# Editing a minibinder against a Kutzneria homeodomain-like domain protein

The target is a homeodomain-like domain protein from Kutzneria.

Target sequence: MAPTAVRPPAGAWEEHAIRSLADGVGANAWARRAQLVMAAWRGDSVASIASDAGLTPHTVKRWLTMFDEQGVPGLMAQPGSGRRSRVSDGDRDRIVAVARKGRWTLESLTEAVRAEGIDLGAGQLRRILIAAGVNWR

Starting minibinder: MLEEAKKELEEEFKEYMKEFDEYLERNRKKWSPAYLRIMRRTYKKVIEDSAKARLKEAKERLKQ

Structure prediction before any mutation:
């Protein structure tokens, strides 16, 4: 058996909870993340899920791991991201893509990311890159 | 019809919450007590909000 991208539902209650989020019961960000879990449960590959969602495979794996370890709260509990953020999951992937194109100081990368239309400060940028495991220097 | 839908959703909610509570009890050492409270609150809210949305949809169907 090839390992699945995410653990199966712990019970009907969990499958129902994820399906409800994916259908839009909560915030849009939560729905998108729950949809990743639903796709993995259907047997879709990480690559296919990422392509359909407009995300990198790394970002998809991150959310599936969060669910695997922490359940539904892991998809919703992103402390420090706060309210609807200026920096979406898609924006985070674009930031990583920019960072990988060259060598940067934190300041020059911040300017390059802002030129992409993503409004963030250098501190937030640093946290995003560290969380993604990206070496920008 | 609406009363029947409401009763069915209430029974479904009770079943989900019973299974969930049993799962948490079997796995209570897997997470901290604080995180168990977060788990309980979070899943309950999602399932409750689902029931509300489904009841609203049932009301809309009765208007047709």
């Amino acid at each position: 058996m090839a390992p699945t991208a995410v653990r199966p539902p712990a019970g009907a209650w969990e499958e129902h909870a994820i399906r409800s989020l994916a259908d839009g019961v909560g915030a849009n960000a939560w729905a998108r993340r729950a949809q990743l879990v639903m796709a993995a449960w259907r047997g879709d590959s990480v690559a296919s899920i990422a392509s359909d969602a407009g995300l990198t495979p790394h970002t998809v794996k991150r959310w599936l791991t969060m669910f695997d370890e922490q359940g539904v709260p892991g998809l919703m509990a992103q402390p420090g991201s706060g309210r609807r953020s200026r920096v979406s999951d898609g924006d985070r992937d674009r930031i990583v893509a920019v960072a990988r194109k060259g060598r940067w100081t934190l300041e020059s990368l911040t300017e390059a990311v802002r030129a992409e239309g993503i409004d963030l400060g250098a501190g937030q940028l640093r946290r995003i890159l560290i969380a993604a495991g990206v070496n920008w220097r | 019809m609406l009363e029947e839908a409401k009763k069915e959703l209430e029974e479904e909610f009770k079943e989900y919450m019973k299974e969930f509570d049993e799962y948490l009890e079997r796995n209570r050492k897997k997470w901290s007590p604080a995180y168990l409270r977060i788990m309980r609150r979070t899943y309950k809210k999602v399932i409750e909000d689902s029931a509300k949305a489904r009841l609203k949809e049932a009301k809309e169907r009765l208007k047709q």

Every structure here is a computed model, and every binding outcome is a prediction rather than a measurement.

## F20K

The starting design is our first reference. Its F20, in helix 1, rests against target W13. Relative to the reference, F20K is predicted to make a far poorer binder.

The variant finds no reliable binding position. A flexible, charged lysine is probably a poor substitute for a flat, nonpolar ring beside tryptophan. The edit is dropped.

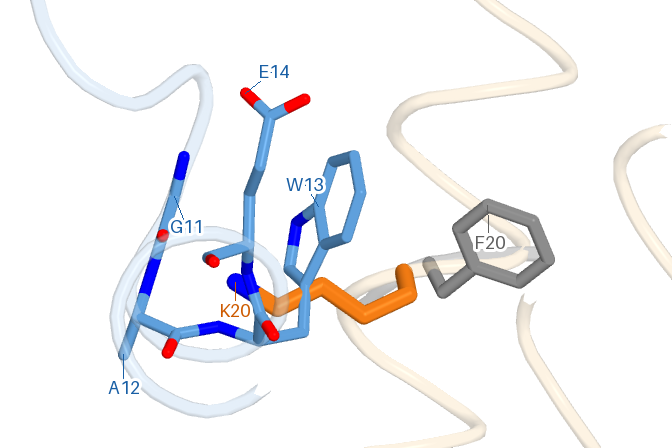
F20K laid onto the reference pose near target A12, W13 and E14, with the old side chain gray, the new one orange and target residues blue. Only one of the repeated predictions is pictured each time, with dashes for its possible hydrogen bonds; the discussion ignores those that don't recur across predictions.

## T42S

Binder T42, in helix 2, nestles against target V72, P73 and M76. The T42S variant is predicted to lower affinity.

Serine keeps P73 and M76 but loses V72, and neighboring binder Y43 trades its hydrogen bonds to target E14 and the V72 backbone for one to the W13 backbone. Threonine's extra methyl group seems to fill space and help seat Y43, so T42 stays.

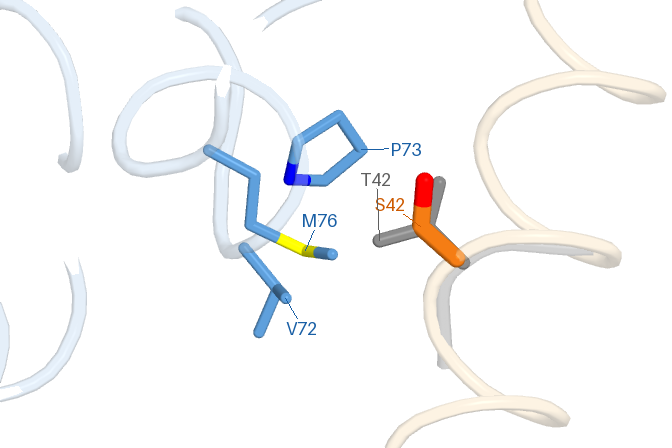
T42S beside target V72, P73 and M76.

## Y16Q and F20L

Binder Y16 lies against target A12, W13 and H16, while F20 also meets W13. When Y16Q and F20L are modeled together, the complex is destabilized.

Both new side chains touch only W13, and binder Y43 and I47 lose some packing too. The smaller residues probably cover this surface less fully than the rings do. Neither edit is kept.

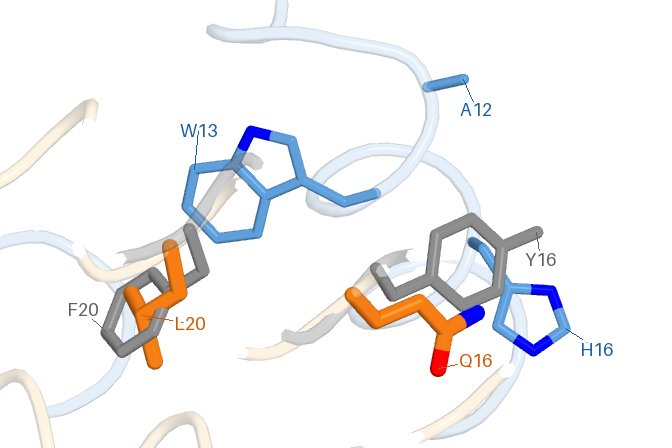
Y16Q and F20L with target A12, W13 and H16.

## T42E

This variant puts glutamate where binder T42 meets target V72, P73 and M76. Put simply, T42E is expected to make the binder stick far less tightly.

No dependable complex emerges. The likely problem is a longer, charged side chain pressed into a nonpolar patch that offers nothing to replace its surrounding water. The reference stands.

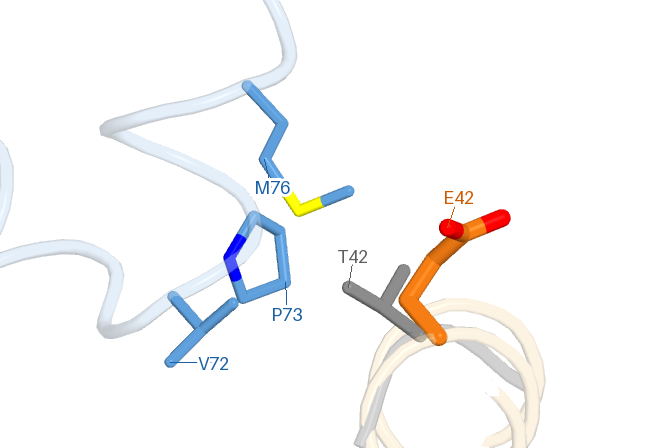
T42E laid onto the reference pose, with target V72, P73 and M76.

## E15R

Binder E15, in helix 1, has no lasting contact with the target, and E15R reverses its charge. Compared with the reference, the result is a much poorer predicted binder.

Arginine makes no lasting contact either, but the binder shifts. Its Y35 and I38 leave target P73, and Y35 loses its hydrogen bond to the target Q70 backbone. The contacts do not explain the shift, and E15 stays.

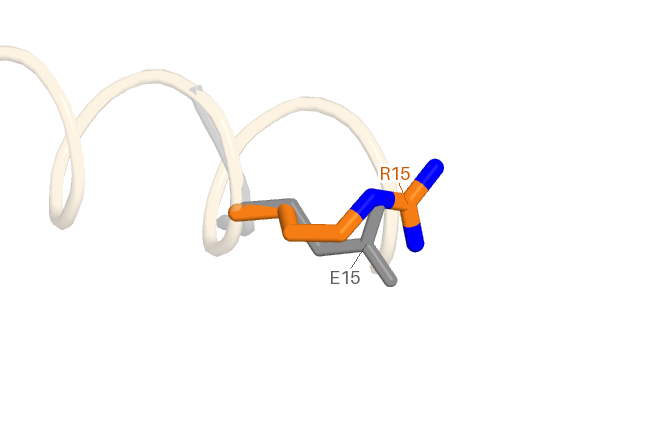
E15R, with the old binder laid onto the new pose and no target residue close enough to draw.

## D49S and S50N

In helix 2, binder D49 grazes target V25, and S50 hydrogen-bonds to target H16 and S20. The variant with D49S and S50N is computed to lower affinity sharply.

The binder docks differently: S49 brushes H16, while N50 lies against target W13 and H16 and bonds to the W13 backbone. Asparagine may be too long to reproduce serine's bonds, though either edit could be responsible. Both are discarded.

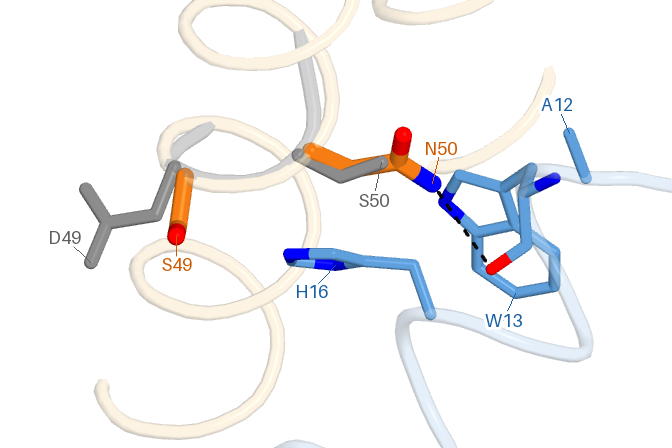
S50N and D49S near target A12, W13 and H16, with the old binder laid onto the new pose.

## F20H and W31M

Binder F20 leans on target W13, and the binder's loop residue W31 only skims target E69. Modeling F20H with W31M strongly destabilizes the complex.

Histidine still meets W13, while methionine finds no steady partner. Binder Y35 and Y43 lose target P73, and Y43 loses its bond to the target V72 backbone. A smaller, more polar ring may suit W13 poorly, but the loop edit could also contribute. Neither is carried forward.

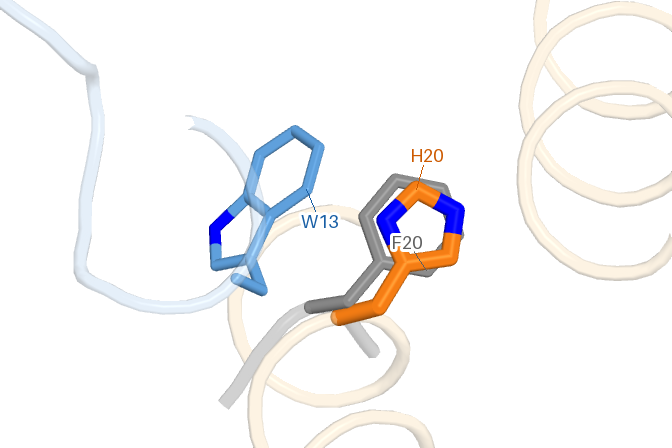
F20H beside target W13.

## Y23M and S50V

Binder Y23, in helix 1, covers target A10 and W13, and S50 bonds to target H16 and S20. In short, Y23M with S50V is predicted to loosen the binder's grip greatly.

In a different docking arrangement, M23 meets target P73 and V50 meets target W13, H16 and A17. Losing both an aromatic ring and serine's hydroxyl plausibly removes anchors for the original placement. The reference is unchanged.

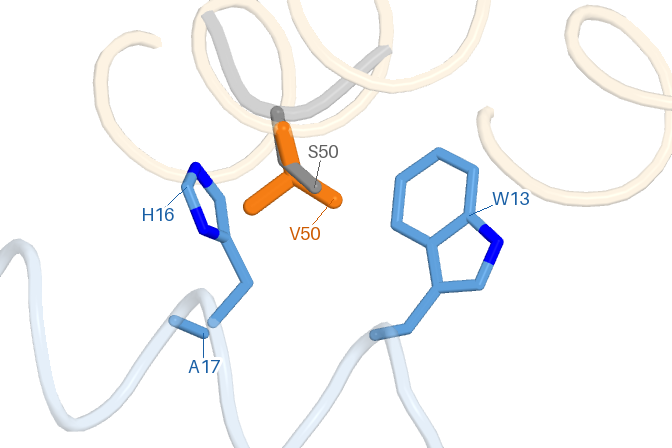
S50V near target W13, H16 and A17, with the old binder laid onto the new pose.

## E19P and R54H

Binder E19, in helix 1, lightly touches target A12 and W13, and R54, in helix 2, just reaches target H16. Relative to the reference, E19P with R54H yields a far weaker binder in the prediction.

The binder sits differently, with P19 lacking steady contact and H54 both packing and hydrogen-bonding with W13. Proline cannot donate a backbone hydrogen bond and may disturb helix 1, although its effect is not isolated. Both edits are dropped.

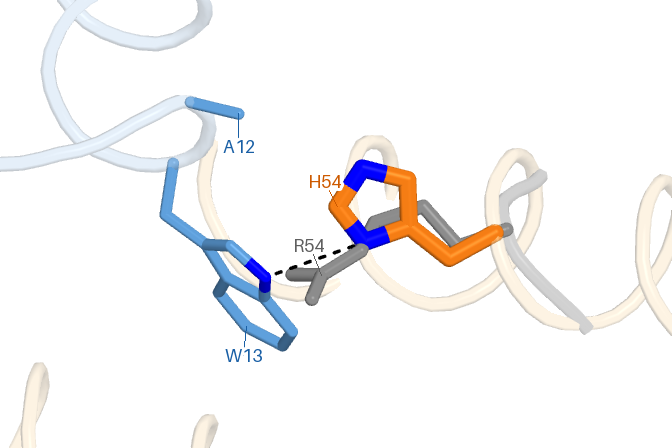
R54H near target A12 and W13, with the old binder laid onto the new pose.

## E19M and Y35M

Binder E19 brushes target A12 and W13. In helix 2, Y35 rests on target P73 and bonds to the Q70 backbone. The variant combining E19M and Y35M is predicted to be strongly affinity-lowering.

No convincing placement is found. Methionine lacks tyrosine's ring and hydroxyl, which may cost both Y35 interactions, but E19M could matter too. Neither is retained.

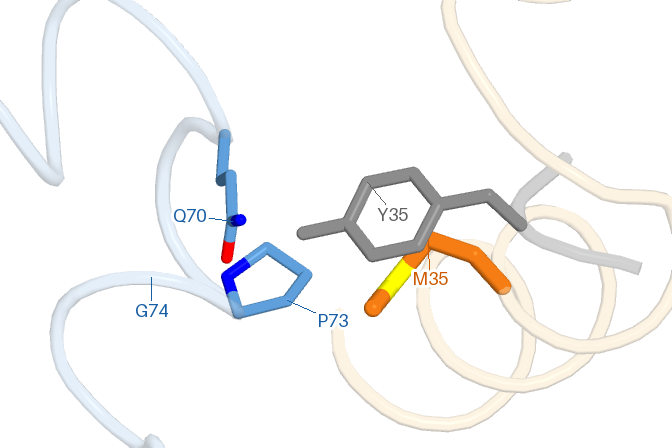
Y35M with target Q70, P73 and G74.

## E12Q and I47F

Binder E12, in helix 1, has no regular target partner, and I47, in helix 2, touches target H16. When E12Q and I47F are modeled, the complex is stabilized.

F47 spans target W13, H16 and A17, while Q12 grazes H16. Binder Y43 gives up packing against target E14 and P73. The ring's broader coverage is a plausible source of the gain, though no variant separates the edits. Both enter the new reference.

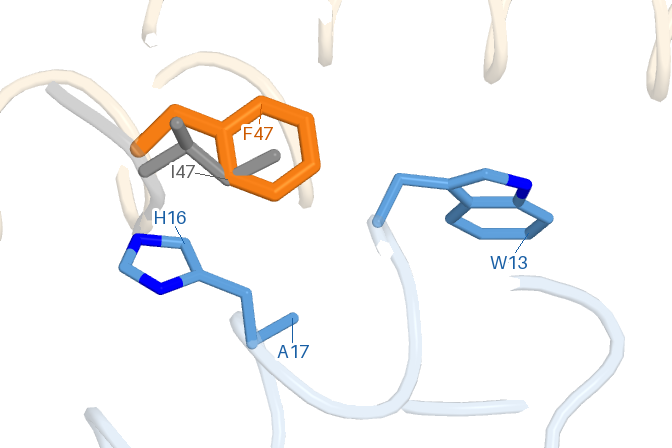
I47F with target W13, H16 and A17.

## F47W and D49Y

Binder F47 now covers target W13, H16 and A17, and D49 rests against target V25. Put simply, F47W with D49Y is expected to make the binder hold on far less tightly.

Y49 keeps V25, but W47 loses A17, and binder E19 comes away from W13. Tryptophan may be too bulky for the space phenylalanine fills, though tyrosine could share the blame. Both edits are set aside.

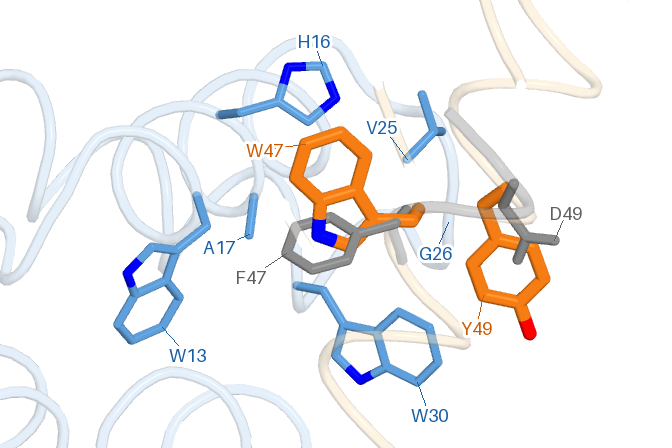
F47W and D49Y with target W13, H16, A17, V25 and W30.

## K30F and V46A

The binder's loop residue K30 makes no sustained target contact, while V46, in helix 2, fits against target A17 and L21. Against the reference, K30F with V46A gives a much poorer predicted binder.

The model settles on no clear binding position. Alanine may leave a gap in the nonpolar contact, and the loop phenylalanine's part is unknown. The reference stands.

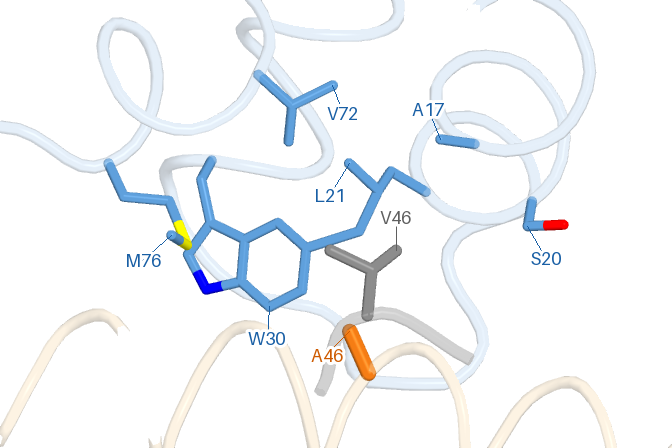
V46A among target A17, S20, L21, V72 and M76.

## E19Q

In the reference, binder E19 lies against target W13. Variant E19Q, which removes the charge with little change in shape, is computed to reduce affinity greatly.

The binder docks another way, leaving Q19 without a steady partner. Every variant that replaces E19 fares badly, so its charge may matter, but the contacts show no charged partner to explain this. E19 stays.

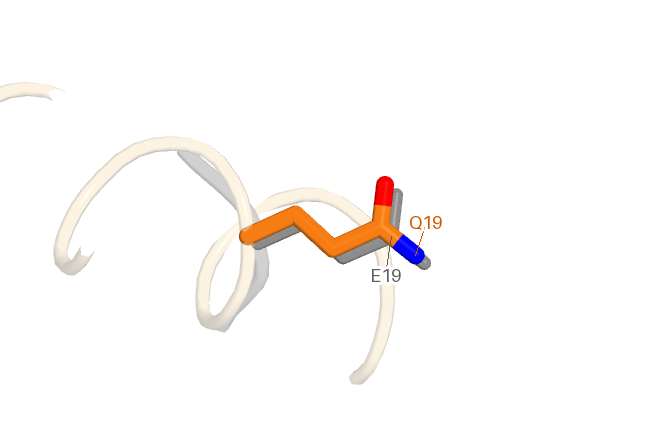
E19Q, with the old binder laid onto the new pose and no target residue near enough to show.

## R54E

Binder R54 only skims target H16, and R54E reverses its charge. When the edit is modeled, the complex is essentially unaffected.

Glutamate skims H16 just as arginine does, suggesting that this peripheral position cares little about the sign of its charge. With no clear gain, the reference keeps R54.

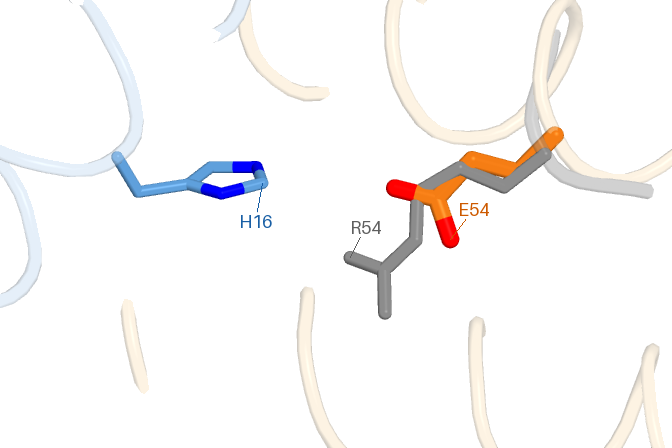
R54E beside target H16.

## F20L

Here F20L comes alone, replacing the binder ring that rests on target W13. In plain terms, it is predicted to make the binder stick less tightly.

Leucine still touches W13, but the surrounding packing rearranges: binder F47 loses target W13 and A17, and binder Y16 exchanges target A12 for A17. Being nonpolar is apparently not enough, and phenylalanine's shape may help position the other rings. F20 stays.

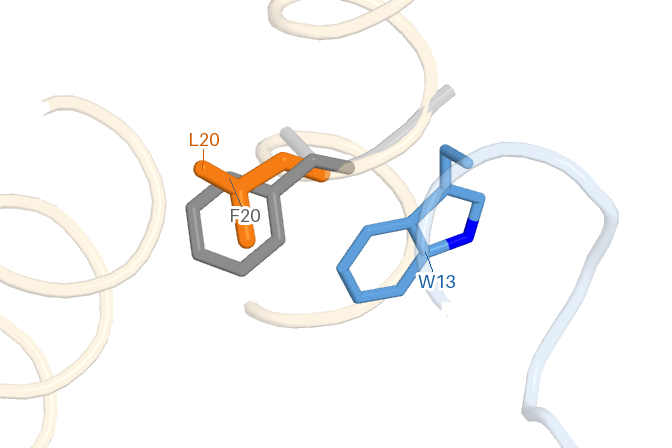
F20L beside target W13.

## M1G

Binder M1 sits at the N-terminus, with no persistent target contact. Relative to the reference, M1G makes a better predicted binder.

Glycine has no persistent contact either, so the interface offers no explanation for the gain. The edit is kept, and this variant becomes the reference.

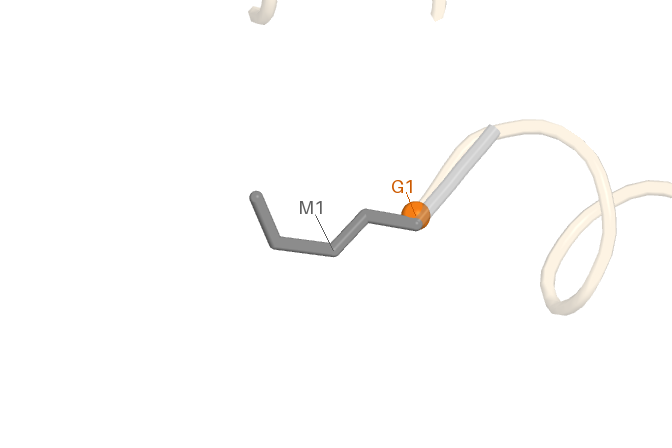
M1G, with no target residue close enough to draw.

## K45F

Binder K45, in helix 2, has no steady partner on the target. The K45F variant is predicted to lower affinity substantially.

F45 reaches target M76 and binder Y43 regains target P73, while binder D49 loses target V25. The ring may disturb how helix 2 sits, but these changes hardly explain so large a loss. Despite the added contacts, the edit is dropped.

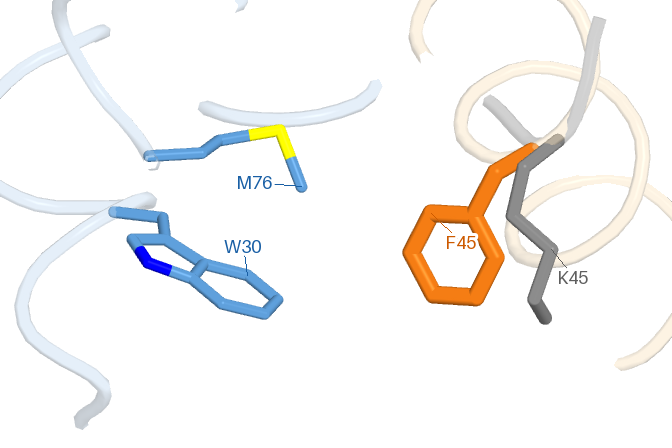
K45F with target W30 and M76.

## The design with M1G, E12Q and I47F

The best design overall carries M1G, E12Q and I47F. It is predicted to bind better than the starting design, and its interface is modeled with confidence.

Final sequence: GLEEAKKELEEQFKEYMKEFDEYLERNRKKWSPAYLRIMRRTYKKVFEDSAKARLKEAKERLKQ

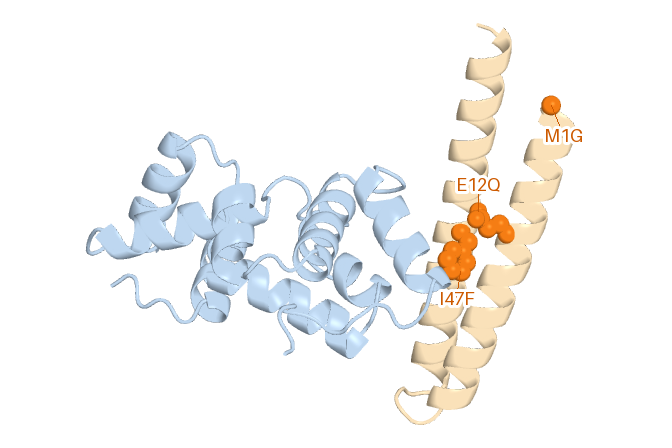
The whole final complex, with the target pale blue, the binder pale orange and side chains that differ from the start as orange spheres.

## What this target wants from a binder

The predictions favor an aromatic cluster around target W13, built from binder Y16, F20, Y23, Y43 and F47. Phenylalanine outperforms leucine and lysine at position 20. It also appears to suit position 47 better than isoleucine or tryptophan, although that evidence comes from paired edits.

Along helix 2, the favored design uses compact side chains against nonpolar surfaces: T42 on target V72, P73 and M76, and V46 on target A17 and L21. Binder Y35, I38 and M39 gather around P73. Hydrogen bonds link binder Y35 to target Q70, Y43 to target E14 and the V72 backbone, and the small S50 to target H16 and S20. In the loop, binder W31 bonds to the target E69 backbone.

The models argue against lysine at 20, serine or glutamate at 42, and phenylalanine at 45. Paired edits also suggest caution about shrinking V46 or replacing Y16, Y23, Y35 or S50. Position 54 tolerates a charge reversal, but the predictions favor keeping binder E15 and E19, even though their contacts do not reveal why.